The target was a lipocalin-like domain-containing protein from Tenacibaculum. Its site spanned a set of strands and their adjoining loops, where hydrophobic side chains lay among many acidic ones. The binder was a nanobody, and both chains are numbered sequentially as shown, not by an antibody scheme. All structures and binding effects here were computed, not measured.

Target sequence: MKKLVLALFLGLLTFTVKAQEVETILTSGKWFIESIQEKGEEPELASNKTDEWLVFSKDGKVEENHFGDSKTFSWTYDKSKKMIKLSGDETIFHRVIEISESKLIIELVEDLENSDDNLMITYIK

Starting nanobody: EVQLVESGGGVVQPGGSLRLSCAASGFFFRVSRWYWYRQAAGIERELIASISRRGNTEYVDSVKGRFTISRDNSENTMYLQMNSLRAEDTGLYYCAKDIGFLGSPSGDPPESDLVWGQGTLVTVSS

A model of the two together, with the target as the first chain:
Amino acid sequence: MKKLVLALFLGLLTFTVKAQEVETILTSGKWFIESIQEKGEEPELASNKTDEWLVFSKDGKVEENHFGDSKTFSWTYDKSKKMIKLSGDETIFHRVIEISESKLIIELVEDLENSDDNLMITYIK
Amino acid sequence: EVQLVESGGGVVQPGGSLRLSCAASGFFFRVSRWYWYRQAAGIERELIASISRRGNTEYVDSVKGRFTISRDNSENTMYLQMNSLRAEDTGLYYCAKDIGFLGSPSGDPPESDLVWGQGTLVTVSS
């Protein structure tokens, strides 16, 4: 009985954390660019980790800032596809490859049916 | 600091050619979509060509077949080769790029979403 109850509790806790984490982590603070990488190329590192950043807000806005110049999008998260949808004149998709409390890796998806040339962007908090 | 510097403008006769350059500094050149705009006197600035990160190009009809946009990621430079120039091509030519990493819409983006150069003057006259 004690082992069964512990197993059910741990399973439930793990499931609950996974179901809520992505949007909560995305909106948890400011994400600074660390690097970009094209497939088959060496990563290009940011010259410093303070001049280029993004902030996801719970009100459905994301701001990106590059050396003081800002751009704002509307965003939503598609849990089934693990994609951030950015809204404007067109819909733009970024696949979440990795997300944790300190690291975000996204893939810029220019063609939903062809991933060969997608760009990988790494952010840190 | 992000900086775009155009060069290559000048005076040319109808039917002539010019090559414009746009040198970039202080940012990730190869993540951006790049644009050429032009502005004739008394007219709103118009998008004439764009090139994606992957090298896919788009042109407005009035320059298609005469102008070629290209990029050299190793030199952080974008180019506009202009051939068969006409009097109506006279104007101030600007390069521009997307501010950020999250999106490069394929359409005519709001000017506030772009980083702009200072412009280079092209005059086509006899």

The first candidate, V31N/S106R, reduced predicted binding relative to the start. In CDR1, Val31 had rested against target Ile36 and Leu119, whereas the polar asparagine reached only Ile36. In CDR3, Ser106 had hydrogen-bonded to target Glu90, and arginine found no lasting partner despite its complementary charge. Either loss could have mattered.

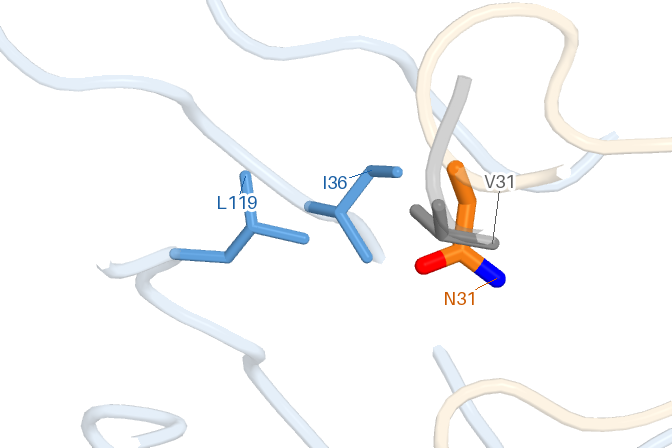
V31N beside target Ile36 and Leu119, with the old side chain gray, the new one orange and target residues blue. In every panel, a dashed line is a polar contact in that particular model; the text counts only contacts that most of the models share.

L102S/S104M, both in CDR3, also reduced predicted binding. Leu102 had nestled among target Leu54, Glu64, Phe73, Leu86 and His94, while Ser104 only grazed target Ile92. The candidate could not be placed reliably, but a small polar serine would plausibly leave that largely hydrophobic pocket underfilled.

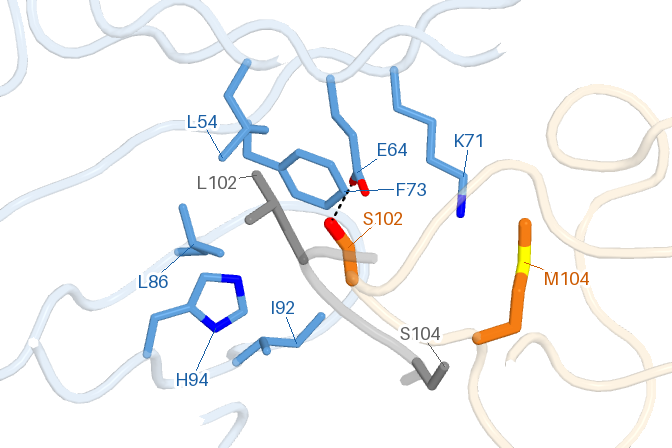
L102S/S104M with target Leu54, Glu64, Phe73, Leu86, Ile92 and His94.

With D98W/D113Q, predicted binding was greatly reduced. Both CDR3 aspartates had been near target Lys71, Asp113 in contact and Asp98 at the margin. No dependable pose emerged, so the loss of negative charge near the lysine and the bulk of tryptophan remained only possible causes.

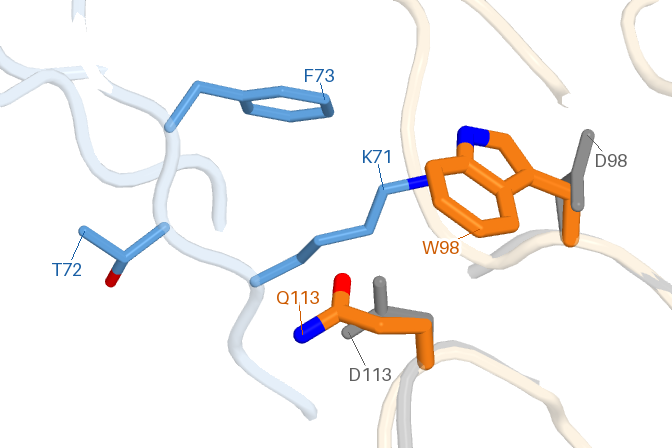
D98W/D113Q laid onto the earlier design's pose, near target Lys71, Thr72 and Phe73.

G26L/G100N reduced predicted binding. Gly26 in CDR1 had brushed target Phe67, and Gly100 in CDR3 had skimmed target Glu64, His66 and Lys71. These faint contacts did not explain the result, and the new binding geometry was uncertain.

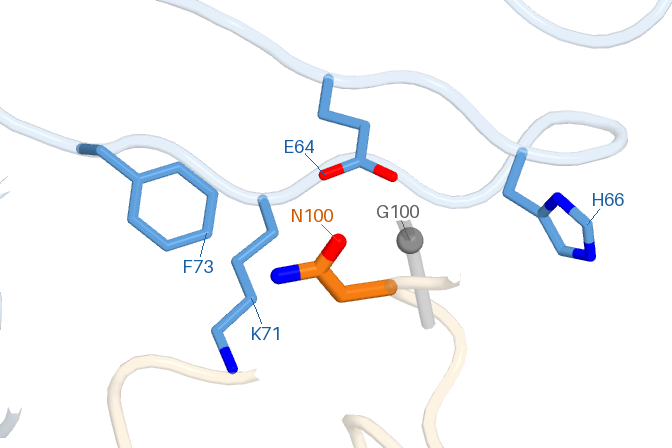
G100N near target Glu64, His66, Lys71 and Phe73.

The CDR3 pair I99G/F101N left predicted binding sharply reduced. Ile99 had lain against target His66, Asp69 and Lys71, and Phe101 against target Ile33, Glu52, His66 and Ile121. The complex could not be modelled with confidence, perhaps because so much nonpolar surface had been stripped from the loop.

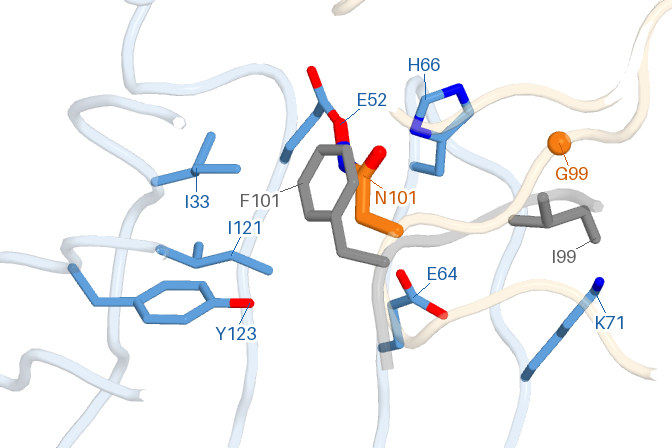
I99G/F101N with target Ile33, Glu52, His66, Lys71 and Ile121.

For F28L/D108G, predicted binding was reduced. Phe28 in CDR1 had spread across target Ile33, Ile36, Glu44, Leu45 and Ala46, but leucine retained only Ile33. Position 108 in CDR3 had little contact to lose, which made removal of the broad aromatic ring the likelier cause.

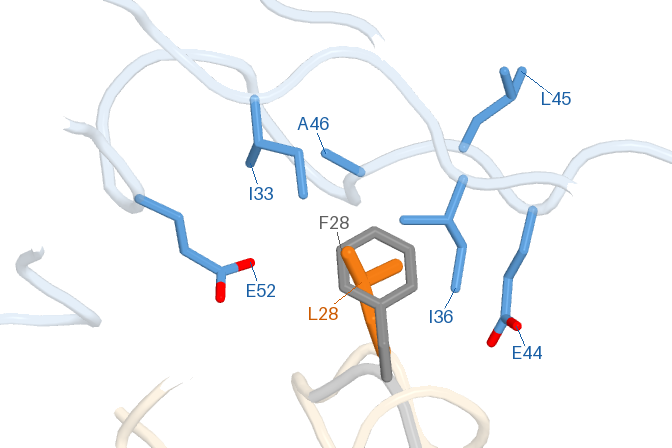
F28L against target Ile33, Ile36, Glu44, Leu45 and Ala46.

Next, R54S/G100Q reduced predicted binding. Arg54 in CDR2 had touched target Glu110 and formed a salt bridge with Asp117, while serine hardly reached Glu110. Binder Gln100 gained packing against target Glu64 and Lys71, so contacts moved in both directions and neither mutation could be singled out.

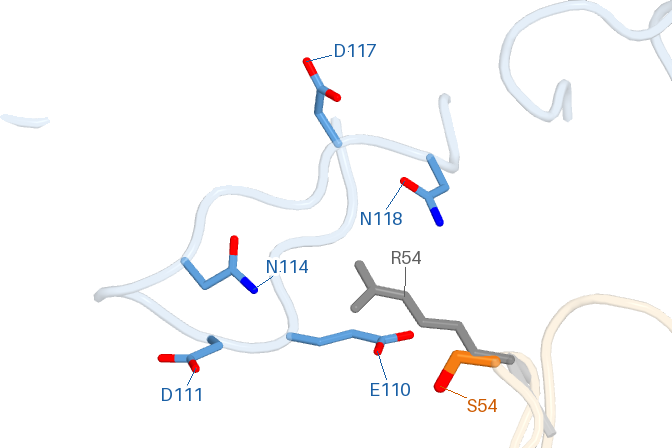
R54S near target Glu110 and Asp117.

F28K/S104V gave reduced predicted binding. Binder Lys28 formed a salt bridge with target Glu44 but gave up the ring's hydrophobic contacts, and binder Arg30 lost its own bridge to that glutamate. Val104, like the serine before it, merely grazed target Ile92. The candidate seemed to have swapped one ion pair for another at the cost of packing.

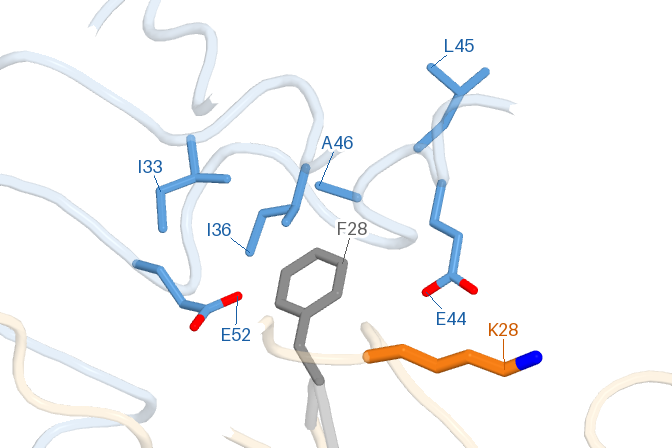
F28K with target Ile33, Ile36, Glu44 and Ala46.

When R53Y/D113S was tried, predicted binding was reduced, and the start remained the running best. Arg53 in CDR2 had formed salt bridges with target Glu38 and Glu110. Tyrosine instead lay against target Leu108, Glu110 and Leu119 and hydrogen-bonded to the Leu108 backbone. Binder position 113 lost its hold on target Lys71, so the cost could have arisen in either loop.

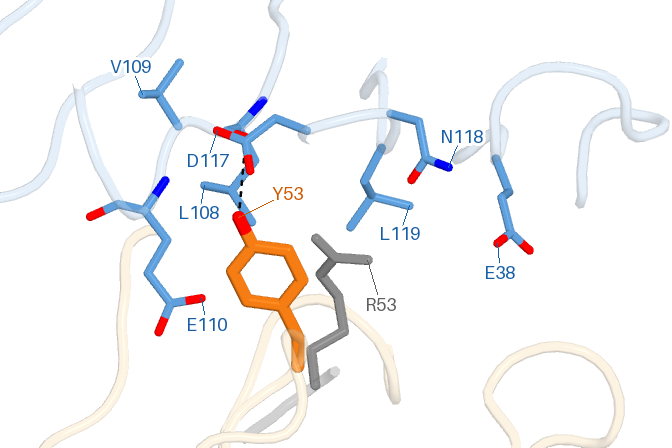
R53Y among target Glu38, Leu108, Glu110, Asp117 and Leu119.

S52D/R54H, both in CDR2, improved predicted binding and became the running best. Position 52 had no stable target contact before or after, and His54 stayed against target Asp117 without the arginine's salt bridge. In CDR1, Phe27 gained contact with target Phe67, Phe28 reached target Ser35, and the Phe29 backbone hydrogen-bonded to target Glu44, although Leu102 in CDR3 lost some packing. The benefit may have come from a resettling of the interface, since contacts at the mutated positions did not account for it.

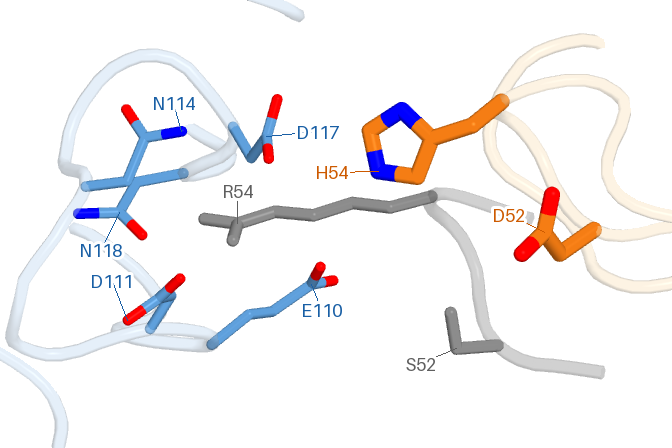
S52D/R54H with target Glu110, Asn114 and Asp117.

On that background, D98R/G100F improved predicted binding and was carried forward. Where binder Gly100 had offered no side chain, phenylalanine lay across target Glu64, His66, Asp69, Ser70 and Lys71. A flat ring can suit such a polar patch by resting on histidine and on the aliphatic parts of charged side chains. Binder Arg98 made no persistent contact, so Phe100 was the more visible contributor, though its effect was not isolated.

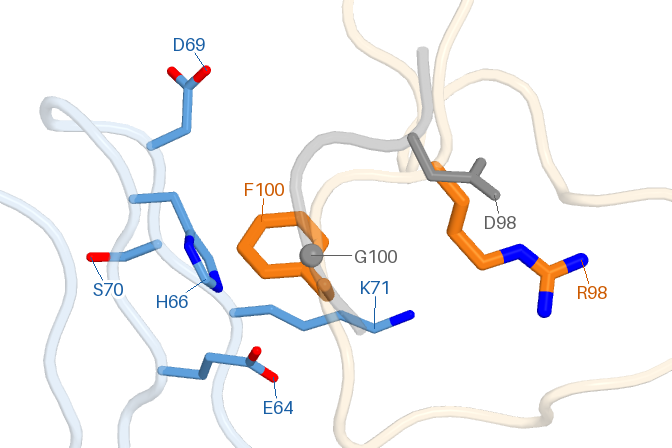
D98R/G100F with target Glu64, His66, Asp69, Ser70 and Lys71.

F28I/F100L greatly reduced predicted binding against the new running best. Binder Ile28 kept target Ile36, Glu44 and Ala46 but lost Ile33, Ser35, Leu45 and Glu52. Binder Leu100 touched target Phe73 in place of the whole patch the ring had covered. Both replacements were hydrophobic, suggesting that size and flat shape mattered at one or both positions.

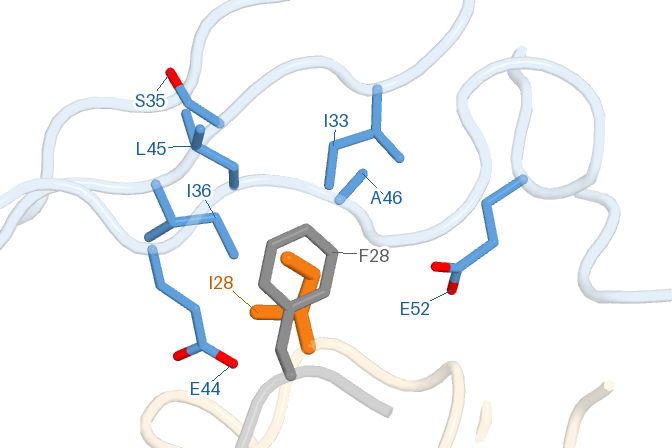
F28I with target Ile33, Ser35, Ile36, Glu44, Leu45, Ala46 and Glu52.

With R53H/L114V, predicted binding was improved, and both mutations joined the running best. Binder His53 gave up the salt bridges to target Glu38 and Glu110, yet packed against Glu38 and Leu119 and kept the hydrogen bond to the Asp117 backbone. A compact polar ring apparently served this acidic edge without those ion pairs. Position 114 in CDR3 had no consistent target contact either way, but an indirect effect remained possible.

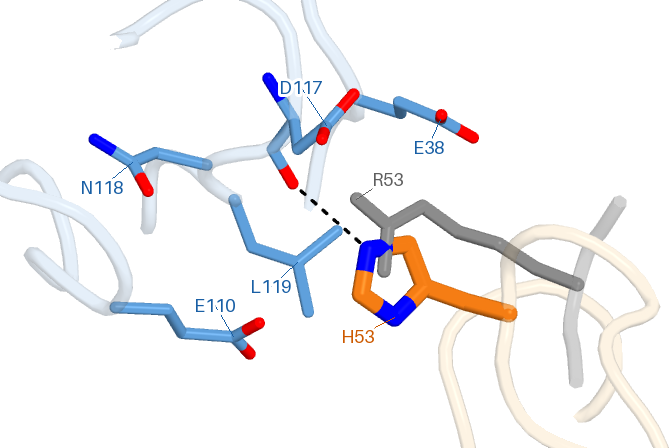
R53H beside target Glu38, Glu110, Asp117 and Leu119.

F100S/L102F reduced predicted binding by a wide margin. Binder Ser100 only brushed target Glu64 and His66. Binder Phe102 touched target Glu64, His94 and Leu108, but lost the leucine's contacts with Leu54 and Phe73 and its backbone hydrogen bonds to Glu64 and His94. One side chain was probably too small for its patch, and the other may have been the wrong shape for its pocket.

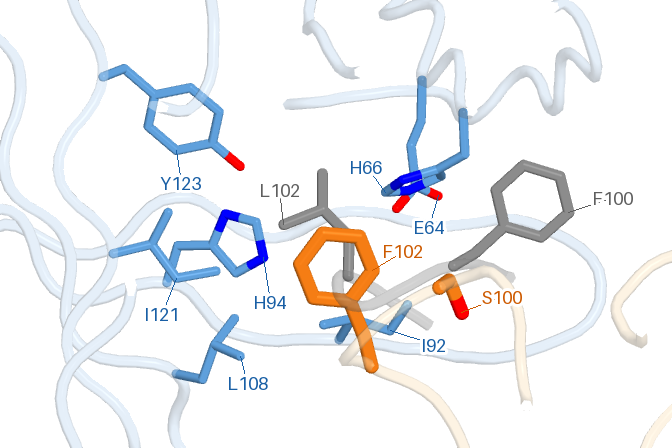
F100S/L102F with target Glu64, His66, His94 and Leu108.

In the candidate F28L/D113E, predicted binding was greatly reduced. Binder Glu113 preserved the salt bridge with target Lys71, whereas binder Leu28 held only target Ile33 and Ile36. Backbone hydrogen bonds from binder Gly26 and Phe29 to target Ser47 and Glu44 also disappeared, suggesting that the ring had helped seat CDR1 along the target loop.

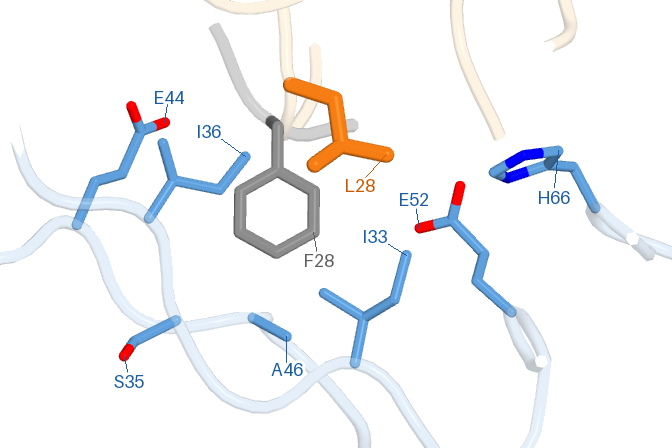
F28L with target Ile33, Ser35, Ile36, Glu44, Ala46 and Glu52.

V31I/I99H strongly reduced predicted binding. Binder Ile31 kept target Ile36 and Leu119 but lost its packing and backbone hydrogen bond with Glu44, and binder Gly26 and His53 lost hydrogen bonds too. Binder His99 retained the isoleucine's contacts and added a hydrogen bond to target Asp69. The extra bulk at position 31 may therefore have displaced neighbouring parts of the binder, though the mutations were not tested apart.

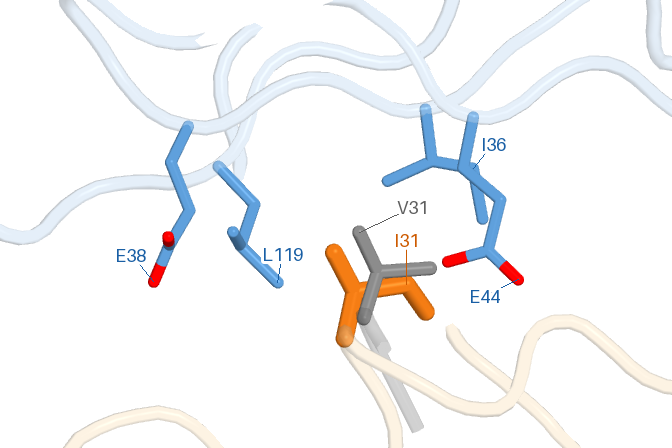
V31I near target Ile36, Glu38, Glu44 and Leu119.

The overall best design carried S52D/R53H/R54H/D98R/G100F/L114V. Its predicted binding was greatly improved over the start, and its interface was modelled with confidence.

Final nanobody: EVQLVESGGGVVQPGGSLRLSCAASGFFFRVSRWYWYRQAAGIERELIASIDHHGNTEYVDSVKGRFTISRDNSENTMYLQMNSLRAEDTGLYYCAKRIFFLGSPSGDPPESDVVWGQGTLVTVSS

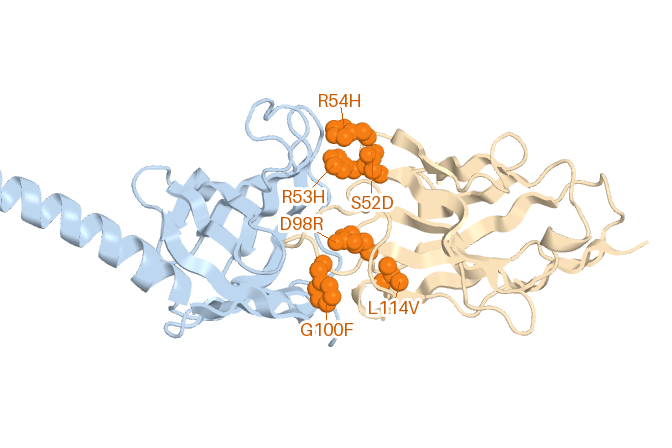
The final complex, with the target pale blue, the binder pale orange and side chains that differ from the start as orange spheres.

Because mutations came in pairs, the preferences at single positions were inferences. In CDR1, the predictions favored a broad aromatic Phe28 over target Ile33, Ile36 and the adjoining loop, a compact hydrophobic Val31, and backbone hydrogen bonds to target Glu44 and Ser47. In CDR3, they favored a hydrophobic run: Ile99 and Phe100 against target His66 and Asp69, Phe101 reaching target Ile121, and Leu102 in the pocket at target Leu54, Phe73 and His94. Binder Asp113 supplied an acidic partner for target Lys71, and histidines at CDR2 positions 53 and 54 suited target Glu38 and Asp117.

The predictions disfavored candidates that replaced the rings at binder positions 28, 100 or 101 with aliphatic or polar side chains, or that made Val31 or Leu102 larger or polar. Acidic as the site was, they appeared to reward close packing and backbone hydrogen bonds more than salt bridges to its many carboxylates.